Interviewer: How does a small helical protein cover a patch where aromatic rings lie beside both positive and negative charges? That is the problem posed by this ankyrin repeat protein from Triparma.

The target sequence is: MYSYITSISPYKHLKGNKRQGKTPLHYAARYGRLEMCEFLKEQFGKVKSNDGTTAVMMACFGGSVECAECLWYDGCLDETNDYGCSLLHFAGLSKDVSIVRWLDSRPNVDWCKRQKGGHSSIDKAAIQGWREGIEVMWKGEEIDLTKTWKGGEEGRKWLVEKGLIVDDKDKDDKR

The starting minibinder is: SDSQDDSPAGERRFRRKVKAILAKHPDDPDKVLADLRELLKSASPKQKRAVPLYLGEWSAKLFSDEQFRELRRLLSAN

Co-folded model of the target and the binder:
């Protein structure tokens, strides 16, 4: 158990969380706590946070395949929160390839749908500097990650080779 | 204070009791469970249903699956 986390005043931390409208199920899903999800979904499974985020979105954010399976329902793939983020966008932020691969194997998954800010799930992975996630999600679509890639140079080289970003060397040649 | 008072004032008193247990044992889920066991002996069904909400993120971070199973047993008693 992480002593630093428990020593920073969990009581005060709990006070701040209530303004977001997150239920205990949202937190259980985020932290991959399957037995908690199984128990809490009867009471909280239909409750969205203040911004429309569902618990299954939080399971995808947390990278927990088993919680995502537990919380899955017909139509959840198409639901979005108030920012237009689907559970696929949350998986794009997860940096956990297991949830992305599991979702990719399901029918009707579209990693390229954009939320209200113009970001696809692939853009979310680029913002996280997460090449491995992009490799699973990207199926050759024409997409420009130049403004969203926040990873290191090794991943950037791969993205340039695939035509997903503009090489900075080209900028230097143009002066 | 009324142990099964489900009015708004009773709800606030019960929530404060749960929060006090957390404040007393912020690093020790077993001691939280021991205190909850005592508190819940006289709790109404509505009060019991509210406990996961009052524990919030703390329980998801700190309870093991076994510790959560114990909480579940306490909430299902009576």

Designer: Nothing here has been synthesized or tested; structures and binding effects alike are predicted. The target offers Tyr27 and Tyr31, the charged Arg33 and Glu35, and a nonpolar surface of Pro24, Met36, Phe39 and Leu40. Each round modifies the best design so far, the incumbent, and is compared with it.

Interviewer: Do K19R and E57V together favour or disfavour binding?

Designer: They are predicted to disfavour it. Binder Glu57, in helix 4, lies against target Tyr27 and Tyr31 and hydrogen-bonds to the latter; the shorter valine keeps only Tyr27. That may explain the loss, although K19R, with no stable contact in helix 1, could contribute.

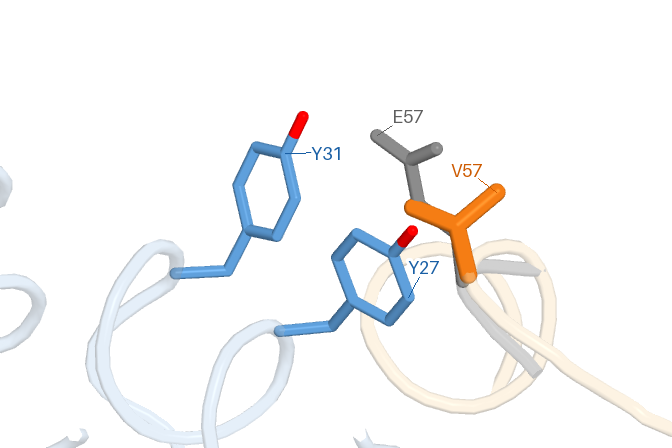
E57V beside target Tyr27 and Tyr31, the old binder overlaid on the new pose, with the old side chain gray, the new orange and target residues blue. In every panel, a dashed line is a polar contact in that particular model; only those that persist from model to model count as bonds in the text.

Interviewer: Does E57R retain, exceed or fall short of the incumbent's binding?

Designer: It falls short in the prediction. Arginine also keeps target Tyr27 and loses Tyr31 entirely, suggesting that contact with this second ring matters.

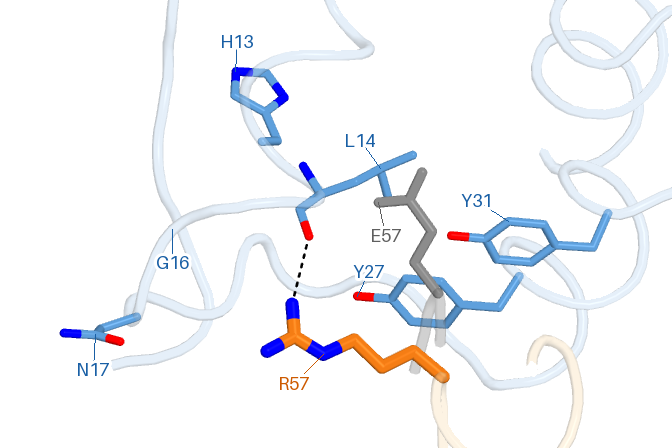
E57R with nearby target residues, including Tyr27 and Tyr31.

Interviewer: Would L55A disrupt binding?

Designer: Yes, predicted binding suffers. Neither side chain at this helix 3 position holds a target contact, but the binder shifts and its Glu57 loses target Tyr31. The leucine may support the binding face indirectly.

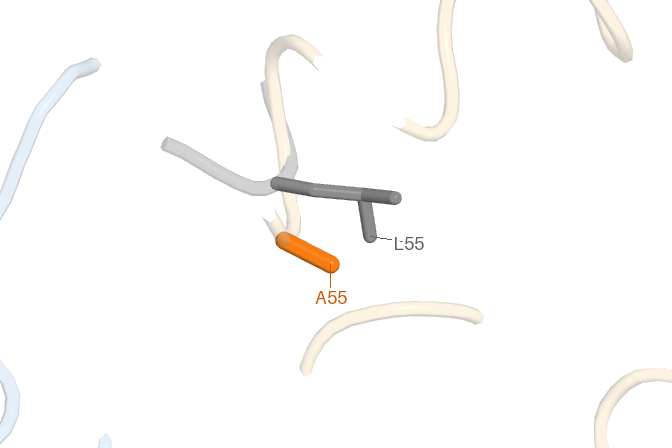
L55A, with no target residue near enough to draw.

Interviewer: How would A34E with R72A change engagement with the target?

Designer: They strengthen modelled engagement, and both are carried forward. Binder position 34, in helix 2, has no lasting contact either way. In helix 5, alanine meets target Phe39 as arginine did. The pose moves and sheds some packing, so the contacts don't explain the gain, and neither substitution can take sole credit.

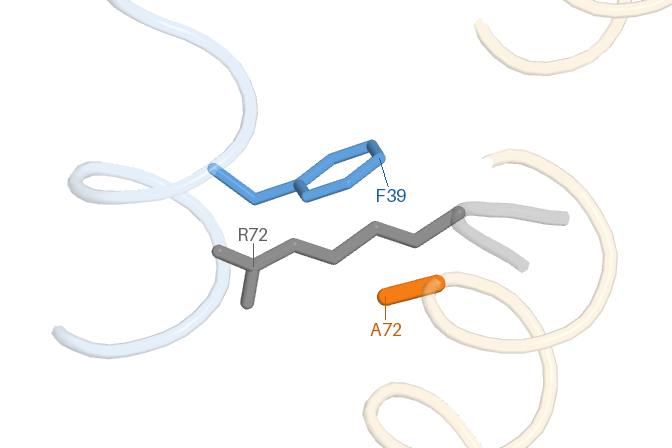
R72A beside target Phe39.

Interviewer: Is R15V with D27E favourable for binding?

Designer: It is predicted to be strongly unfavourable. Binder Arg15, in helix 1, and Asp27, in a loop, have no stable target partners, yet the variant cannot be placed reliably. The cause is unclear.

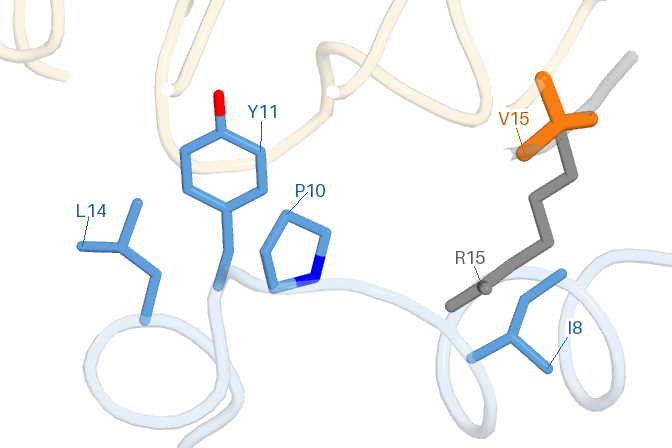
R15V near target Ile8, Pro10, Tyr11 and Leu14.

Interviewer: How does A23R with S59D measure up to the incumbent?

Designer: Its computed binding falls far short, with no dependable pose. In the incumbent, Ala23 in helix 1 lacks a steady contact, while Ser59 in helix 4 grazes target Arg33 and Met36. A carboxylate may be costly beside methionine, but the pair doesn't isolate that.

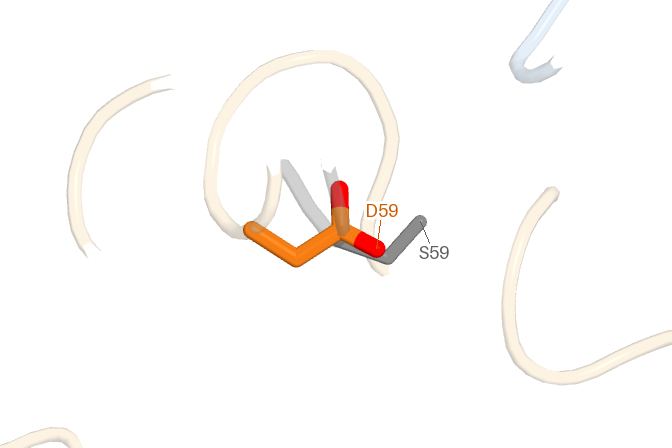
S59D, with no target residue within drawing range.

Interviewer: Would P26N with D27E disrupt binding?

Designer: Yes, severely, according to the prediction. These binder loop positions hold no target contacts before or after, and binder Leu53 even regains target Pro24. The contacts leave this loss unexplained.

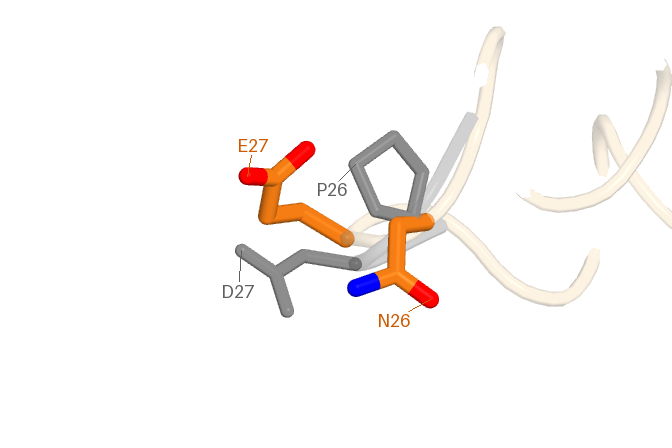
P26N and D27E, the old binder overlaid on the new pose, with no target residue close enough to show.

Interviewer: What do E57Q and D65S do to engagement?

Designer: They greatly weaken predicted engagement, leaving the pose uncertain. Binder Glu57 hydrogen-bonds to target Tyr31, and Asp65, in helix 5, forms a salt bridge with target Arg33. Serine cannot supply that charge, though either substitution could be responsible.

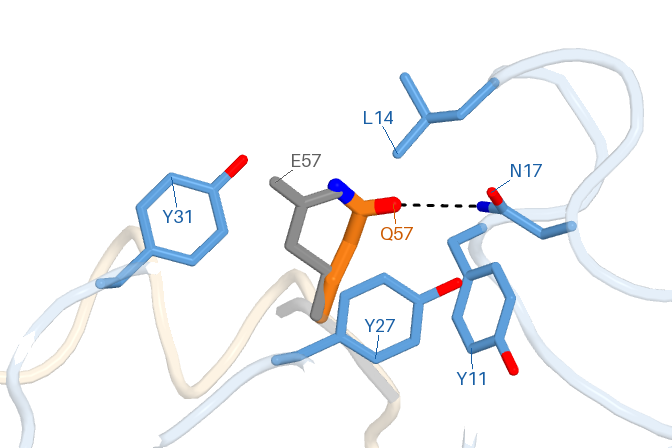
E57Q with target residues including Leu14, Tyr27 and Tyr31.

Interviewer: Do E57R and S59K favour or disfavour binding?

Designer: They heavily disfavour it in the model, and no trustworthy pose emerges. Replacing the binder's Tyr31 partner and the small Ser59 adds positive charge to helix 4, which target Arg33 may repel.

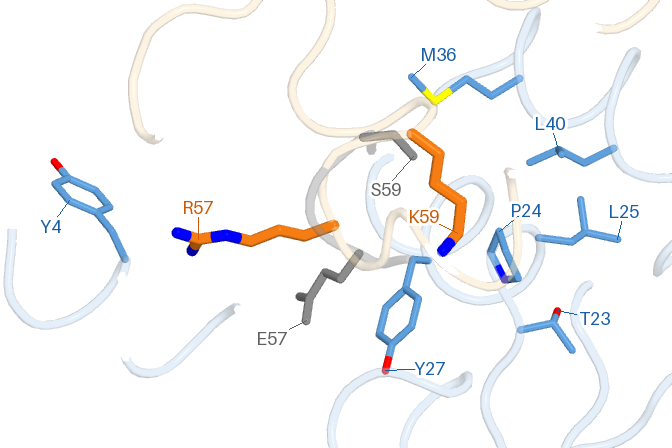
E57R and S59K overlaid on the earlier pose, with target residues including Pro24, Tyr27 and Met36.

Interviewer: Does P52L retain, exceed or fall short of the incumbent's binding?

Designer: It roughly retains the predicted binding. Binder Pro52, in helix 3, rests on target Pro24 and Leu40. Leucine, also nonpolar, keeps both and adds Phe39 without clear benefit, so proline stays.

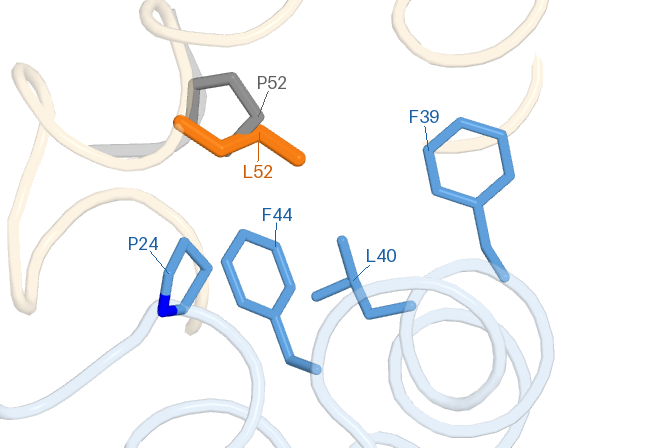
P52L among target Pro24, Phe39, Leu40 and Phe44.

Interviewer: Would F68E with A72R disrupt binding?

Designer: Yes, computed binding drops sharply. Binder Phe68, in helix 5, nestles against target Met36 and Phe39. Glutamate loses Phe39 and gains a salt bridge to Arg33, but sits near the like-charged Glu35. The restored binder Arg72 touches target Glu35, Met36 and Phe39. Lost aromatic packing, repulsion and the returning arginine may all contribute.

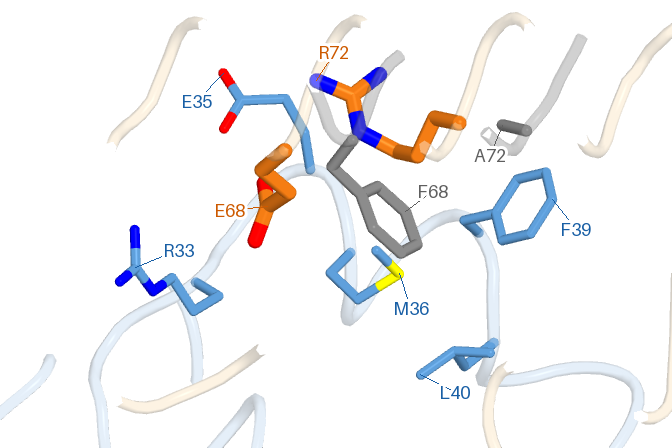
F68E and A72R beside target Arg33, Glu35, Met36, Phe39 and Leu40.

Interviewer: How would L75I change engagement?

Designer: It strengthens predicted engagement and joins the incumbent. Both side chains touch target Phe39 from helix 5. Isoleucine branches nearer the backbone and may fit the shifted pose better, but the contacts alone don't show why.

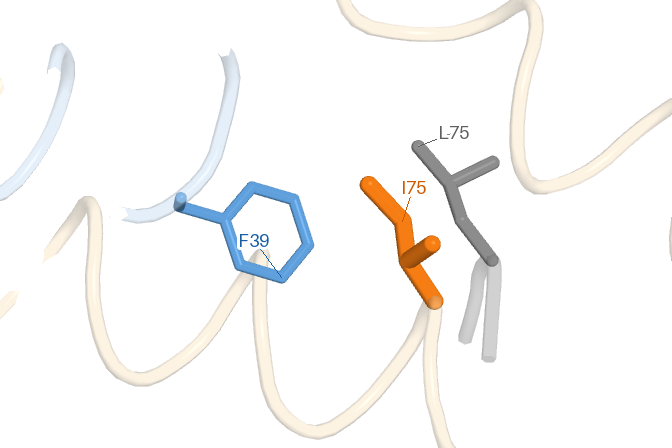
L75I beside target Phe39.

Interviewer: Is R15N with K19I favourable for binding?

Designer: It is expected to be highly unfavourable. In helix 1, position 15 loses its faint touch on target Ser7, while Ile19 finds target Tyr11, which lysine did not hold. The binder moves and gains other contacts, but its Pro52 leaves target Pro24 and Leu40, possibly a poor exchange.

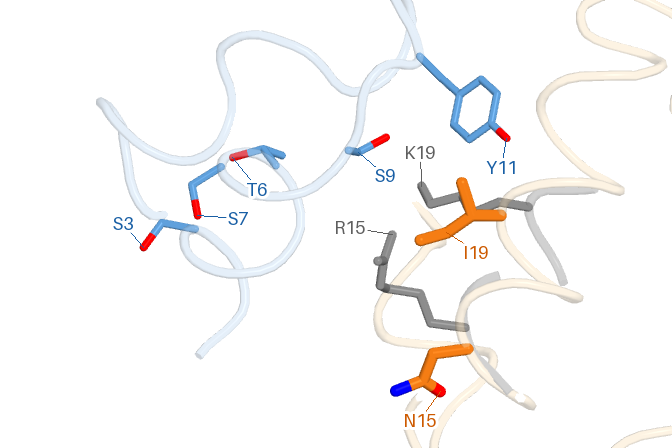
R15N and K19I with target residues including Ser7 and Tyr11.

Interviewer: How does S59M with F63M compare with the incumbent?

Designer: It exceeds the incumbent's predicted binding, and both substitutions are kept. Binder Met59 packs against target Met36, which serine only brushed. Loop position 63 keeps its hydrogen bond to target Arg33, made through the backbone. The added nonpolar contact plausibly helps, although the two effects aren't separated.

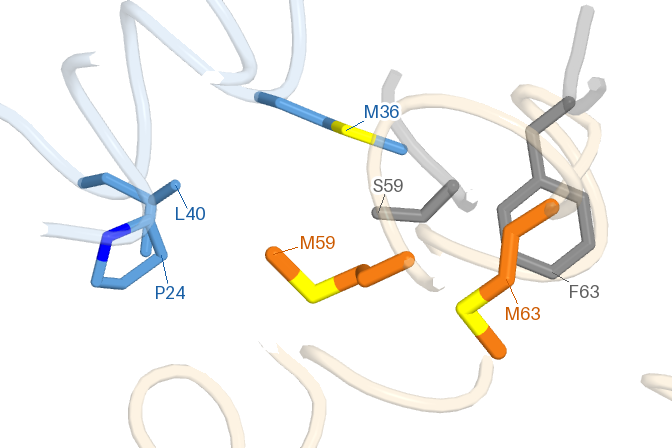
S59M and F63M near target Pro24, Met36 and Leu40.

Interviewer: Would L53F with F68S disrupt binding?

Designer: Yes, modelled binding is badly disrupted. In helix 3, Phe53 contacts target Pro24 and Phe44, where leucine merely skimmed Pro24. But binder Ser68 keeps only Met36, losing Phe39, and binder Asp65 loses its salt bridge to Arg33. Suspicion again falls on removing the ring at 68, without proof.

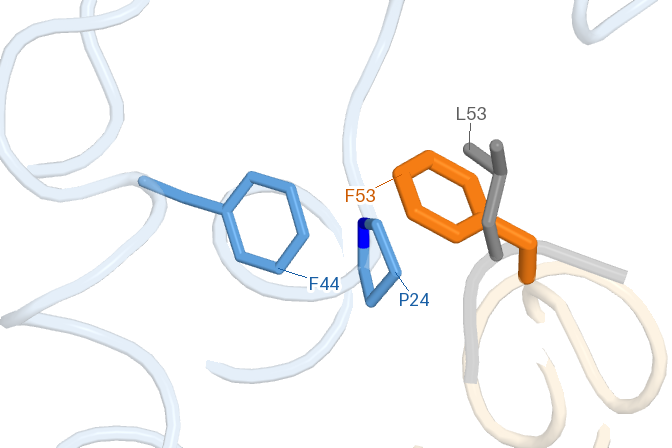
L53F beside target Pro24 and Phe44.

Interviewer: What does E57K do to engagement?

Designer: It leaves predicted engagement about unchanged, so glutamate stays. Lysine gives up target Leu14 and the hydrogen bond to Tyr31, yet still lies against both tyrosines. Valine and arginine, on an earlier incumbent, lost Tyr31 altogether, so covering that ring may matter more than charge or hydrogen bonding.

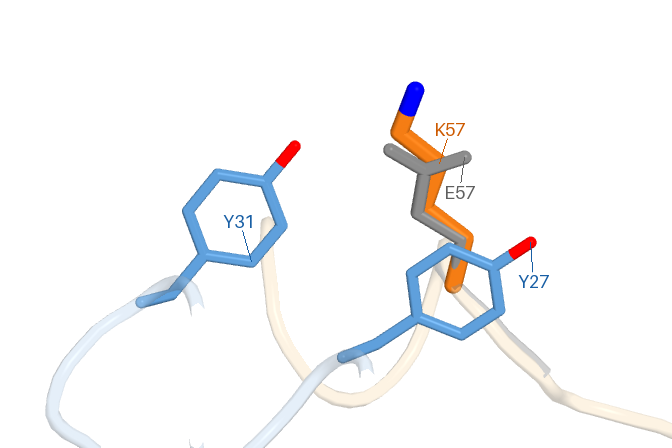
E57K beside target Tyr27 and Tyr31, the old binder overlaid on the new pose.

Interviewer: Which design comes out best overall?

Designer: The one carrying A34E, S59M, F63M, R72A and L75I. It is predicted to bind far better than the start, with a confidently modelled interface.

Its sequence is: SDSQDDSPAGERRFRRKVKAILAKHPDDPDKVLEDLRELLKSASPKQKRAVPLYLGEWMAKLMSDEQFRELARLISAN

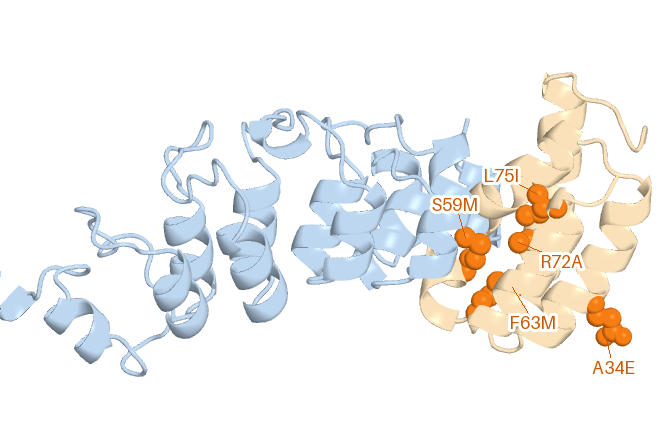
The final complex, target pale blue and binder pale orange, with side chains that differ from the start as orange spheres.

Interviewer: What does this target want from a binder?

Designer: The predictions favour nonpolar cover for its nonpolar surface: proline or leucine at binder position 52 against target Pro24 and Leu40, methionine at 59 against Met36, phenylalanine at 68 across Met36 and Phe39, and alanine at 72 beside Phe39. They prefer isoleucine to leucine at 75, although it holds no steady contact in the final complex. Position 57 appears to need a side chain that reaches both target tyrosines, as glutamate and lysine do.

At the charged edge, they favour binder Asp65 paired with target Arg33 and binder Arg69 with target Glu35, while binder Ala60 and Met63 make backbone hydrogen bonds to Arg33.

With the caution that these come from paired substitutions, the predictions argue against a polar residue at 68, a charge at 59 or losing the acid at 65. They also favour leaving binder Leu55 and the loop at 26 and 27 alone: a residue without target contacts is not necessarily free to change.